# Side-chain swaps in an antibody Fv modelled against an archaeal DNA polymerase beta domain protein

The binder covered a mixed surface on an archaeal DNA polymerase beta domain protein, where helices, strands and loops presented aromatic, aliphatic and charged side chains. All structures and outcomes described here were computed, and none was measured.

Target sequence: MEIVLSTAREIDPESEVYIFGSVAEGRSLPSSDIDILIVTEKDAAEILPKLWERGVKTPFEIHVVKKNALEIYRRKTKLIKAEDYLATSKIPLAPS

Starting Fv: VH: QVQLQESGPGLVAPSQSLSITCTVSGFSIIFRVFNWVRQPPGKGLEWLGMIFVDGVTRYNSALKSRLSISKDNSKSQVFLKMNSLHTDDTARYYCARQRNGLFAYWGQGTTVTVSS VL: DIVLTQSPASLSASVGETVTITCRASGNVKALFAWYQQKQGKSPQLLVYYVNNLEDGVPSRFSGSGSGTQYSLKINSLQPDDFGSYYCQHKYSYPTFGGGTKLEIK

Folding the sequences together gives this model.
Amino acid sequence: MEIVLSTAREIDPESEVYIFGSVAEGRSLPSSDIDILIVTEKDAAEILPKLWERGVKTPFEIHVVKKNALEIYRRKTKLIKAEDYLATSKIPLAPS
Amino acid sequence: QVQLQESGPGLVAPSQSLSITCTVSGFSIIFRVFNWVRQPPGKGLEWLGMIFVDGVTRYNSALKSRLSISKDNSKSQVFLKMNSLHTDDTARYYCARQRNGLFAYWGQGTTVTVSS
Amino acid sequence: DIVLTQSPASLSASVGETVTITCRASGNVKALFAWYQQKQGKSPQLLVYYVNNLEDGVPSRFSGSGSGTQYSLKINSLQPDDFGSYYCQHKYSYPTFGGGTKLEIK
């Protein structure tokens, strides 16, 4: 998670990073995907390869969207800001 | 366990429309991106189009005027429609789910023959 | 649009041989580059992603390489299970497949 947040902000300082899906709802299984939402005006092609280079791979599923799509996610699932998750949780989400 | 299964008409006449349904089980489609790919007999893979989480679509520019992709989240279904069929549209049609921009999950495909 | 020119279109090889399949892009593609394997009568399967990463369960005798406009898939010590078709793909703007390479047993 720290790597995802720092990488997103390195590329776009205005980016927002959220955790959602089964991990955010506290019902994840060992085989579960770890769903991460990155809200940015940058293209996925600028972000995903950098994350891969820094070890962000399976089970992480990275969703890169623009700000106008954030509300669609917010209406349909619980979103936890990456900063808030890191501040209150010790559950490992990404290789450091 | 994620499964994707395509179902279509099998045989269609030229100038008619093709409709194919991809039914997804074992996983919610709400936050997933889906692609349609076809393969004519003995030939390679051709990307047709995709539908994003918010329902926005993107199409192969050569086919854009004839294609429509939609989905029904409540039924866990993704749809492909192609108008104005030609015999060259004879192919096996696949749906595929993205994972990190990669086509990690594929259906079995359904064969459509366009014949007069 | 960035097109992919894949070569060779077909290749005959014996079990135990090493083969290389190449894919040339008409423009610089970023690291969103992948290889798919399709066995006769089956759906395509993701093989290599982000140029050189093996999908889980893919044998280490497969390797991907390249940058810019030139990319390769190498298969060391061919096994019977490796025969089939191989496709390169980029996703720089939208997904685009190469023309494919049919790998046949000699």

Binder residues are marked VH or VL and numbered sequentially along each chain, rather than by an antibody scheme; unmarked residues belong to the target. Each step was built on and compared with the current lead, initially the starting Fv.

## Step 1: VL A31F

VL A31, in CDR-L1, had no assignable contacts because the starting Fv could not be placed reliably. With phenylalanine there, the binder was predicted to hold the target more loosely. Its placement stayed uncertain, leaving the loss unexplained.

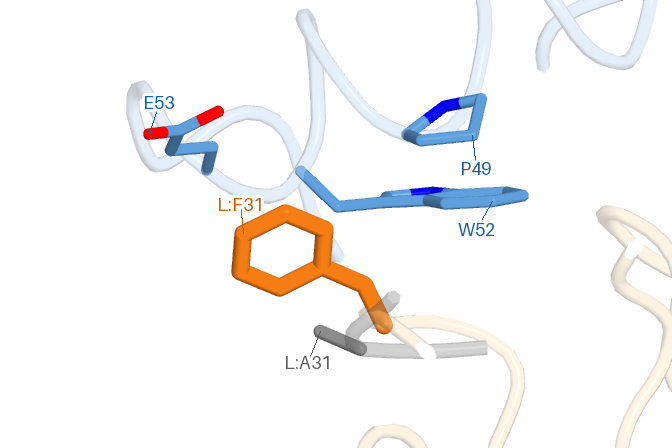
VL A31F near target P49, W52 and E53, with the old binder laid onto the new pose (old side chain gray, new orange, target blue). Only one of the repeated predictions is pictured each time, with dashes for its possible hydrogen bonds; the discussion ignores those that don't recur across predictions.

## Step 2: VH D54N and N100S

These swaps neutralised an acid in CDR-H2 and shortened a polar residue in CDR-H3, neither with known partners. Predicted engagement waned. No dependable pose emerged to show why.

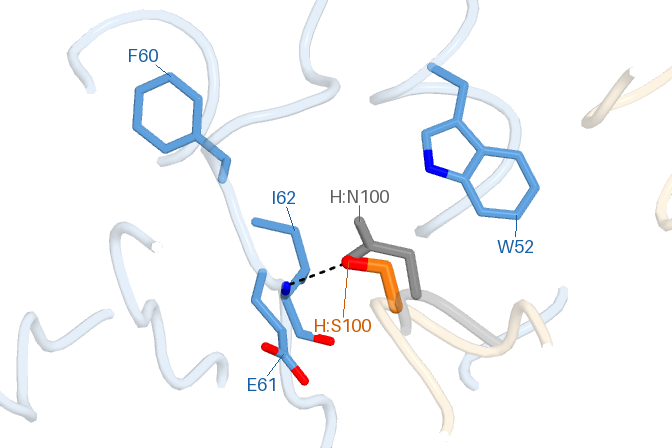
VH N100S near target W52, F60, E61 and I62.

## Step 3: VH F31S, VH V53I and VL A31G

Residues in CDR-H1, CDR-H2 and CDR-L1 changed together, again without known contacts. Of the two designs, the better predicted binder was the current lead. The variant also lacked a settled position.

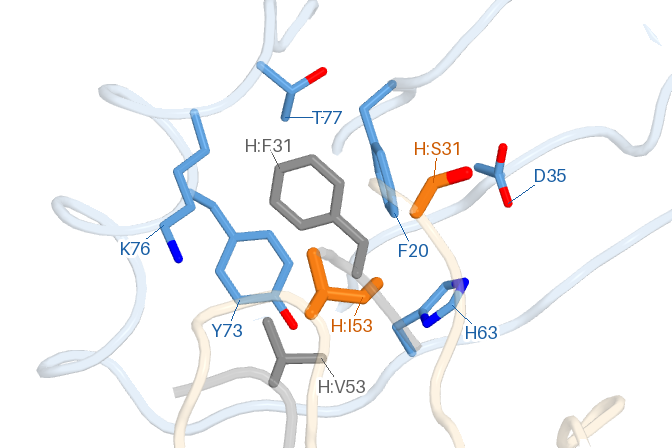
VH F31S and V53I near target F20, D35, H63, Y73, K76 and T77.

## Step 4: VH R97K, VL N52T and VL N53S

These conservative swaps replaced still unplaced residues in CDR-H3 and CDR-L2. In essence, they left predicted binding as it was. The pose remained unresolved, and the starting Fv stayed the lead.

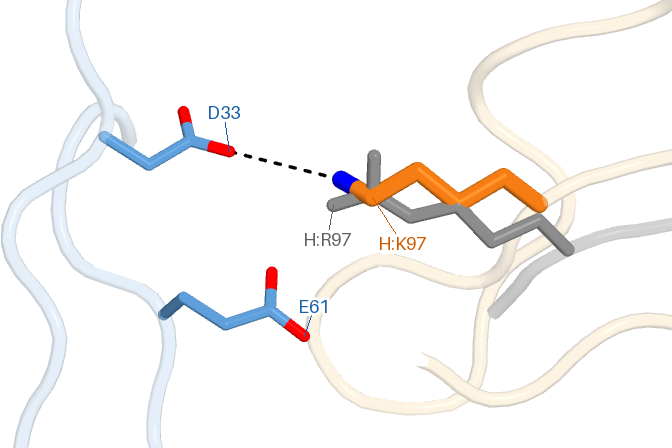
VH R97K near target D33 and E61.

## Step 5: VH F31L, VH R99F and VL L32I

A ring in CDR-H1 became aliphatic, a charge in CDR-H3 became aromatic, and a CDR-L1 leucine became its isomer; none had defined partners. Against the current lead, the variant won on predicted affinity and was carried forward.

A credible pose now appeared. VH L31 nestled among F20, Y73, K76 and T77, VH F99 lay against E61, and VL I32 met A45. Nonpolar packing at separate sites probably anchored the Fv, although this step could not apportion credit.

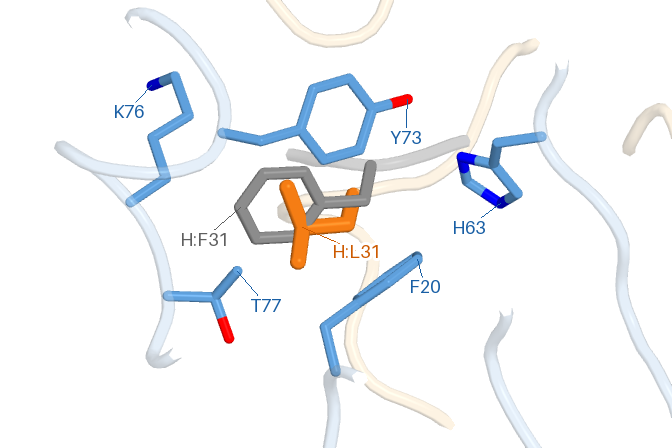
VH F31L near target F20, H63, Y73, K76 and T77.

## Step 6: VL N53K

VL N53, in CDR-L2, rested against W52. The verdict on lysine was essentially unchanged predicted binding, and asparagine stayed. The lysine only grazed E53, forming no salt bridge, which suggested a tolerant position.

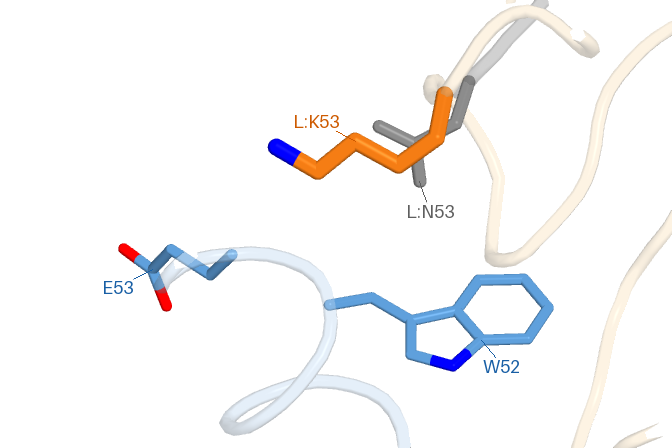
VL N53K near target W52 and E53.

## Step 7: VL Y49N

The framework residue VL Y49 lay against W52 and hydrogen-bonded to it. With asparagine in its place, the binder was predicted to bind more tightly, and the swap was kept.

VL N49 only brushed W52, and VH I30 lost contact with K76. These losses did not explain the gain, though a smaller side chain may have let the Fv settle better beside the tryptophan.

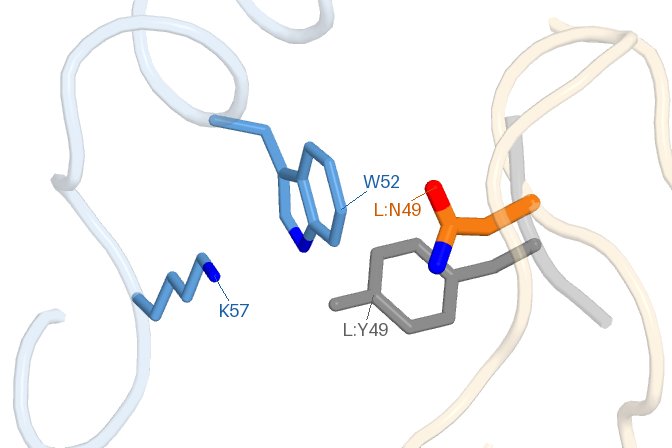
VL Y49N near target W52 and K57.

## Step 8: VH A104L

VH A104, in CDR-H3, made no lasting contact with the target. Predicted engagement intensified with leucine, and this variant became the lead.

The leucine had no steady partner either, but VL K30 gained packing and a salt bridge with E46. The benefit was presumably indirect, perhaps through loop shape or the pairing of VH with VL.

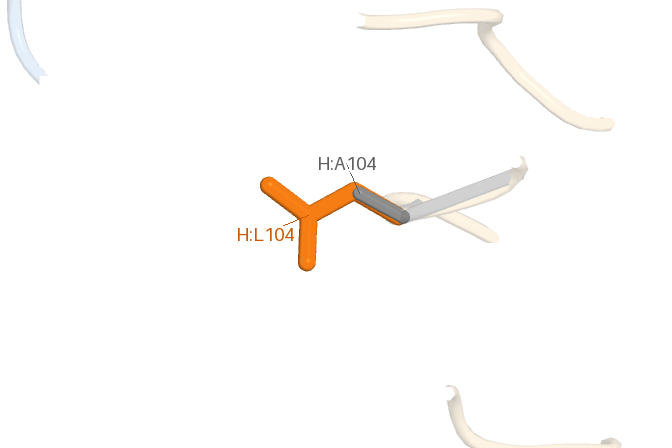
VH A104L, with no target residue close enough to be drawn.

## Step 9: VH L31R

VH L31 sat among F20, Y73, K76 and T77. Between the current lead and the arginine variant, the better predicted binder was the lead, by far. The variant could no longer be placed reliably, probably because a long, positive side chain suited neither the aromatic pocket nor neighbouring K76.

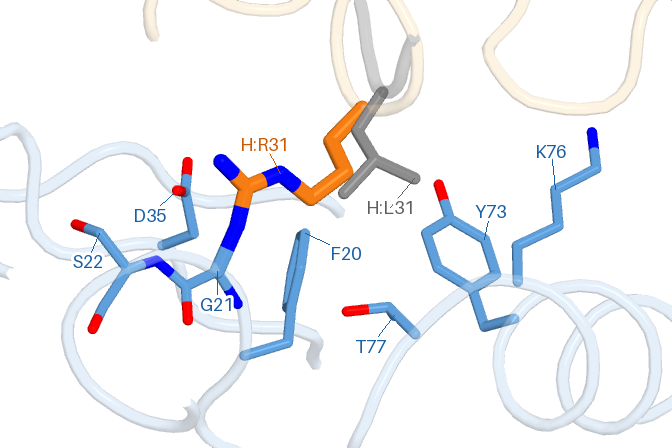
VH L31R near target F20, G21, S22, D35, Y73, K76 and T77.

## Step 10: VH L31F and VL N49Y

Two starting residues returned, replacing VH L31 in its pocket and VL N49, by now resting against W52. Their net effect was to reduce predicted binding.

VH F31 kept the same partners, VL Y49 regained its hydrogen bond, and VL Y92 reached D43, but the VL K30 salt bridge with E46 disappeared. Given step 7, tyrosine alone might have caused the decline, so phenylalanine's share remained unclear.

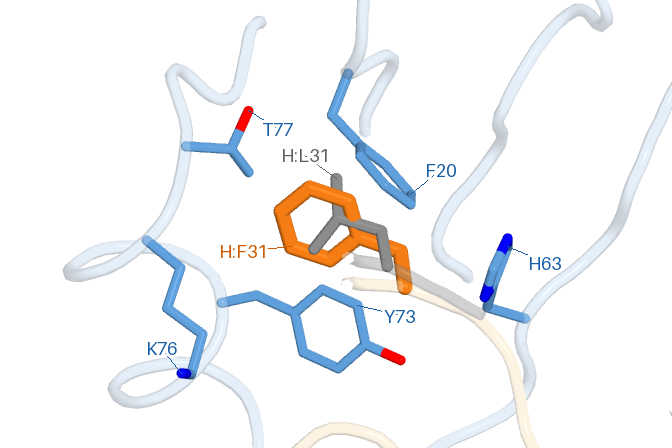
VH L31F near target F20, H63, Y73, K76 and T77.

## Step 11: VH R32F

VH R32, in CDR-H1, formed salt bridges with D35 and E61. Against the current lead, the phenylalanine variant lost on predicted affinity.

The ring touched E61 and H63, and new contacts arose elsewhere, including hydrogen bonds to H63 and W52. However, the arginine's bridges vanished, as did those from VH R97 to D33 and VL K30 to E46. The acidic patch apparently needed charge more than extra packing.

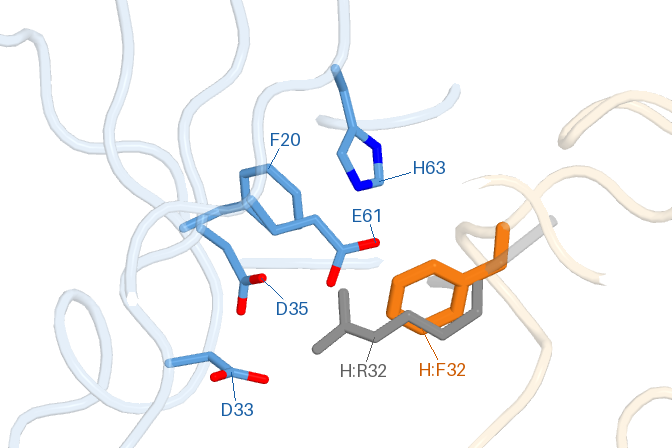
VH R32F near target F20, D33, D35, E61 and H63.

## Step 12: VH R97I, VH F99Q and VL N53K

VH R97 formed salt bridges with D33 and E61, VH F99 leaned on E61, and VL N53 touched W52. The verdict on the three swaps was sharply reduced predicted binding.

VH Q99 and VL K53 kept those neighbours, but VH I97 had no stable contact, and VH R32 lost its bridge to E61. New backbone hydrogen bonds to H63 and E61 did not compensate. Since VL N53K alone had been neutral, the lost charge or ring in VH was the likelier cause.

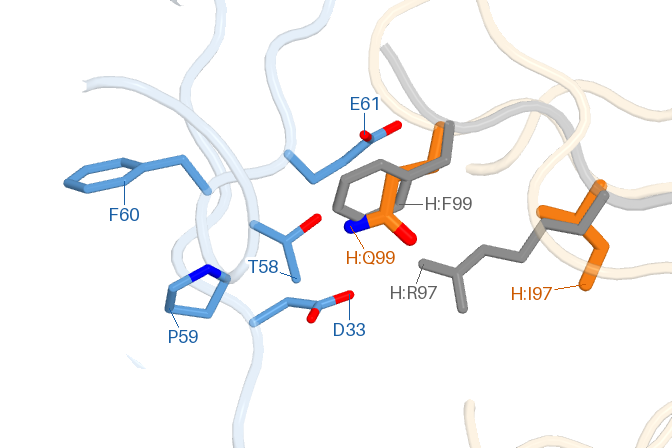
VH F99Q and R97I near target D33, T58, P59, F60 and E61.

## Step 13: VH Q98L and G101Q

In CDR-H3, VH Q98 skimmed E61 and VH G101 just reached L48. With both swaps, the binder was predicted to grip more tightly, and it took the lead.

VH L98 remained marginal, whereas VH Q101 settled against A44 and L48. Filling the space beside this helix plausibly helped, but neither swap was tried alone.

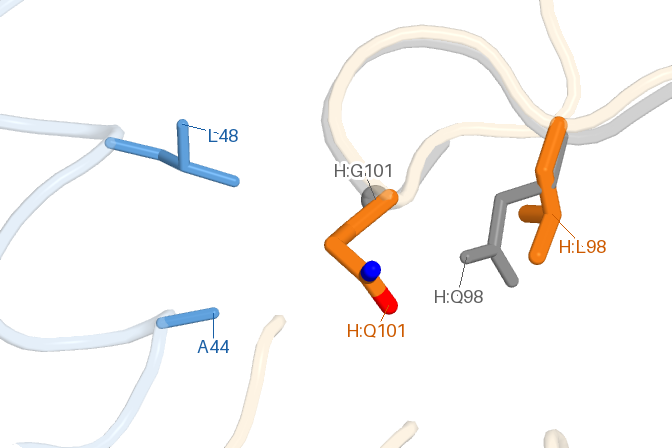
VH G101Q and Q98L near target A44 and L48.

## Step 14: VL I32L

VL I32 contacted A45. On reversion to leucine, predicted engagement waned steeply.

Leucine still met A45, and VH L102 gained W52, but VL K30 left E46 and VH R32 lost its packing against E61. Isoleucine, which branches closer to the backbone, may have held CDR-L1 in a better position. The result also suggested that it had contributed in step 5.

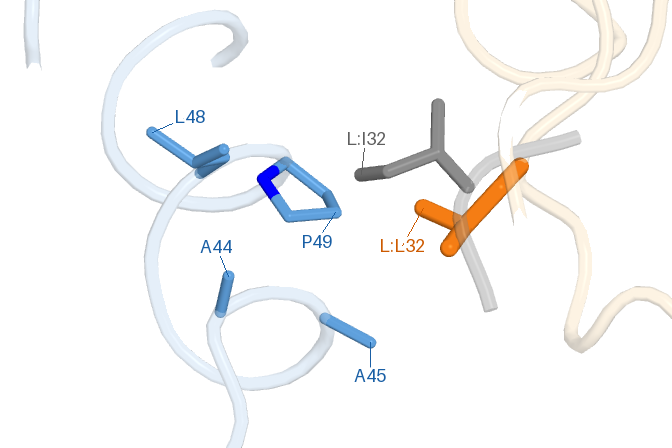
VL I32L near target A44, A45, L48 and P49.

## Step 15: VH F99W, VH Y105I and VL Y92F

VH F99 now spanned T58, F60 and E61, VH Y105 had no steady partner, and VL Y92, in CDR-L3, grazed D43. Of the two designs, the current lead was much the better predicted binder.

VH W99 retained only E61, and neither of the other new residues held a contact. VH Q101 gained H63 and V64, but VH N100 lost its hydrogen bond to the F60 backbone and VH V53 left Y73. The larger ring may have displaced CDR-H3, though the swaps were not separated.

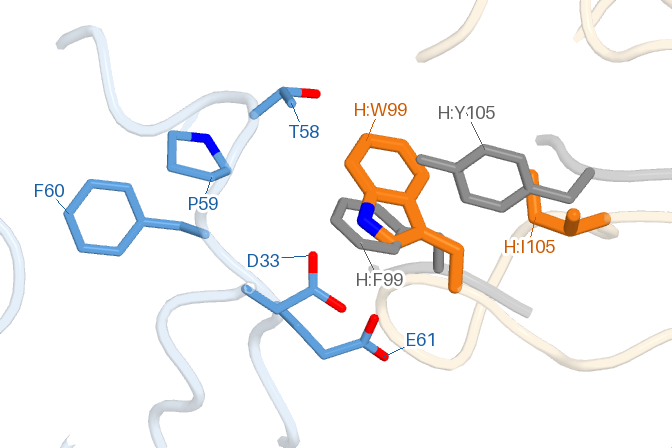
VH F99W and Y105I near target D33, T58, P59, F60 and E61.

## Step 16: VH L104V, VL Y50F and VL D56N

VL Y50, in CDR-L2, covered L48, P49 and W52, while VH L104 and VL D56 lightly touched T58 and K57, respectively. Together, the swaps greatly reduced predicted binding.

VL F50 kept its partners, but both light contacts disappeared. VL K30 shifted from E46 to A45, VL A31 met P49, and VH F99 lost T58. Shrinking VH L104 may have undone the benefit of step 8, but no single cause was isolated.

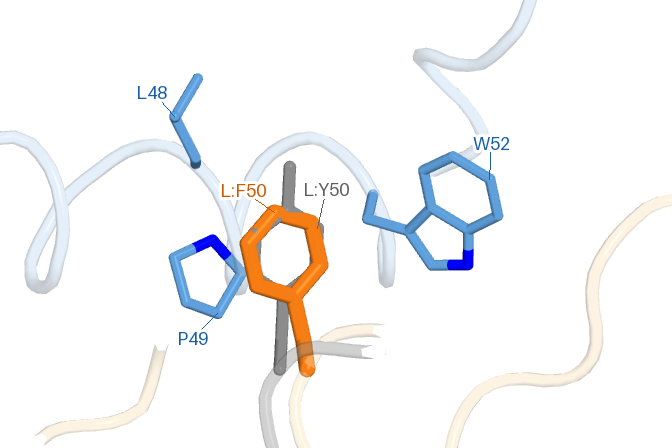
VL Y50F near target L48, P49 and W52.

## Step 17: VL E55Y

VL E55, in CDR-L2, had only glancing contact with W52. Against the current lead, the tyrosine variant lost heavily on predicted affinity.

The ring lay against W52, yet VL K30 again parted from E46. As at VL position 49, added bulk beside this tryptophan may have shifted VL unfavourably.

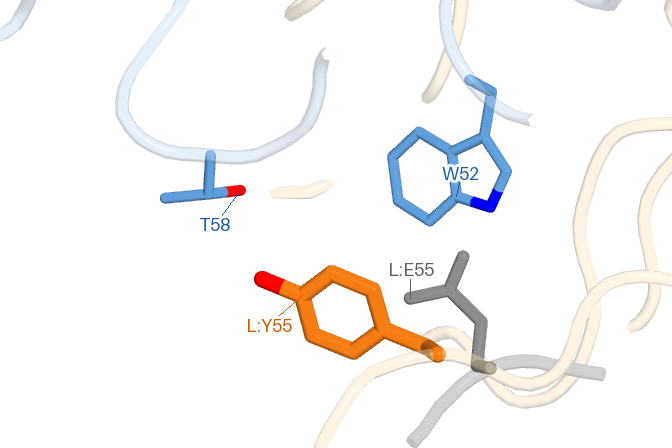
VL E55Y near target W52 and T58.

## The resulting design

The best design came from step 13, carrying VH F31L, Q98L, R99F, G101Q and A104L with VL L32I and Y49N. Its interface was modelled with confidence, and its predicted binding far exceeded that of the starting Fv.

Final Fv: VH: QVQLQESGPGLVAPSQSLSITCTVSGFSIILRVFNWVRQPPGKGLEWLGMIFVDGVTRYNSALKSRLSISKDNSKSQVFLKMNSLHTDDTARYYCARLFNQLFLYWGQGTTVTVSS VL: DIVLTQSPASLSASVGETVTITCRASGNVKAIFAWYQQKQGKSPQLLVNYVNNLEDGVPSRFSGSGSGTQYSLKINSLQPDDFGSYYCQHKYSYPTFGGGTKLEIK

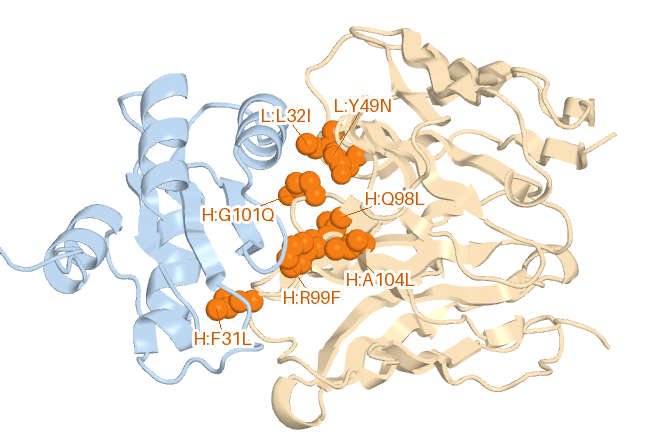
The final complex, with the target pale blue, the binder pale orange and side chains differing from the start as orange spheres.

## What the target wanted from a binder

The predictions favoured leucine at VH 31, in the pocket of F20, Y73, K76 and T77, and arginines at VH 32 and 97, facing D33, D35 and E61. Nearby, the best design laid VH F99 across T58, F60 and E61, while VH N100 hydrogen-bonded to the backbone of F60 and I62.

Along the helix from A44 to W52, they favoured isoleucine at VL 32 and the small, polar VL N49, alongside packing from VH Q101 and VL Y50. VH L104 seemed to help indirectly. The salt bridge from VL K30 to E46 was missing from several weaker variants, although that lysine was never itself swapped.

The predictions argued against arginine at VH 31, hydrophobic replacements for the arginines facing the acidic patch, leucine at VL 32, and tyrosine at VL 49 or 55. An extra local contact was often a poor trade when salt bridges elsewhere were lost.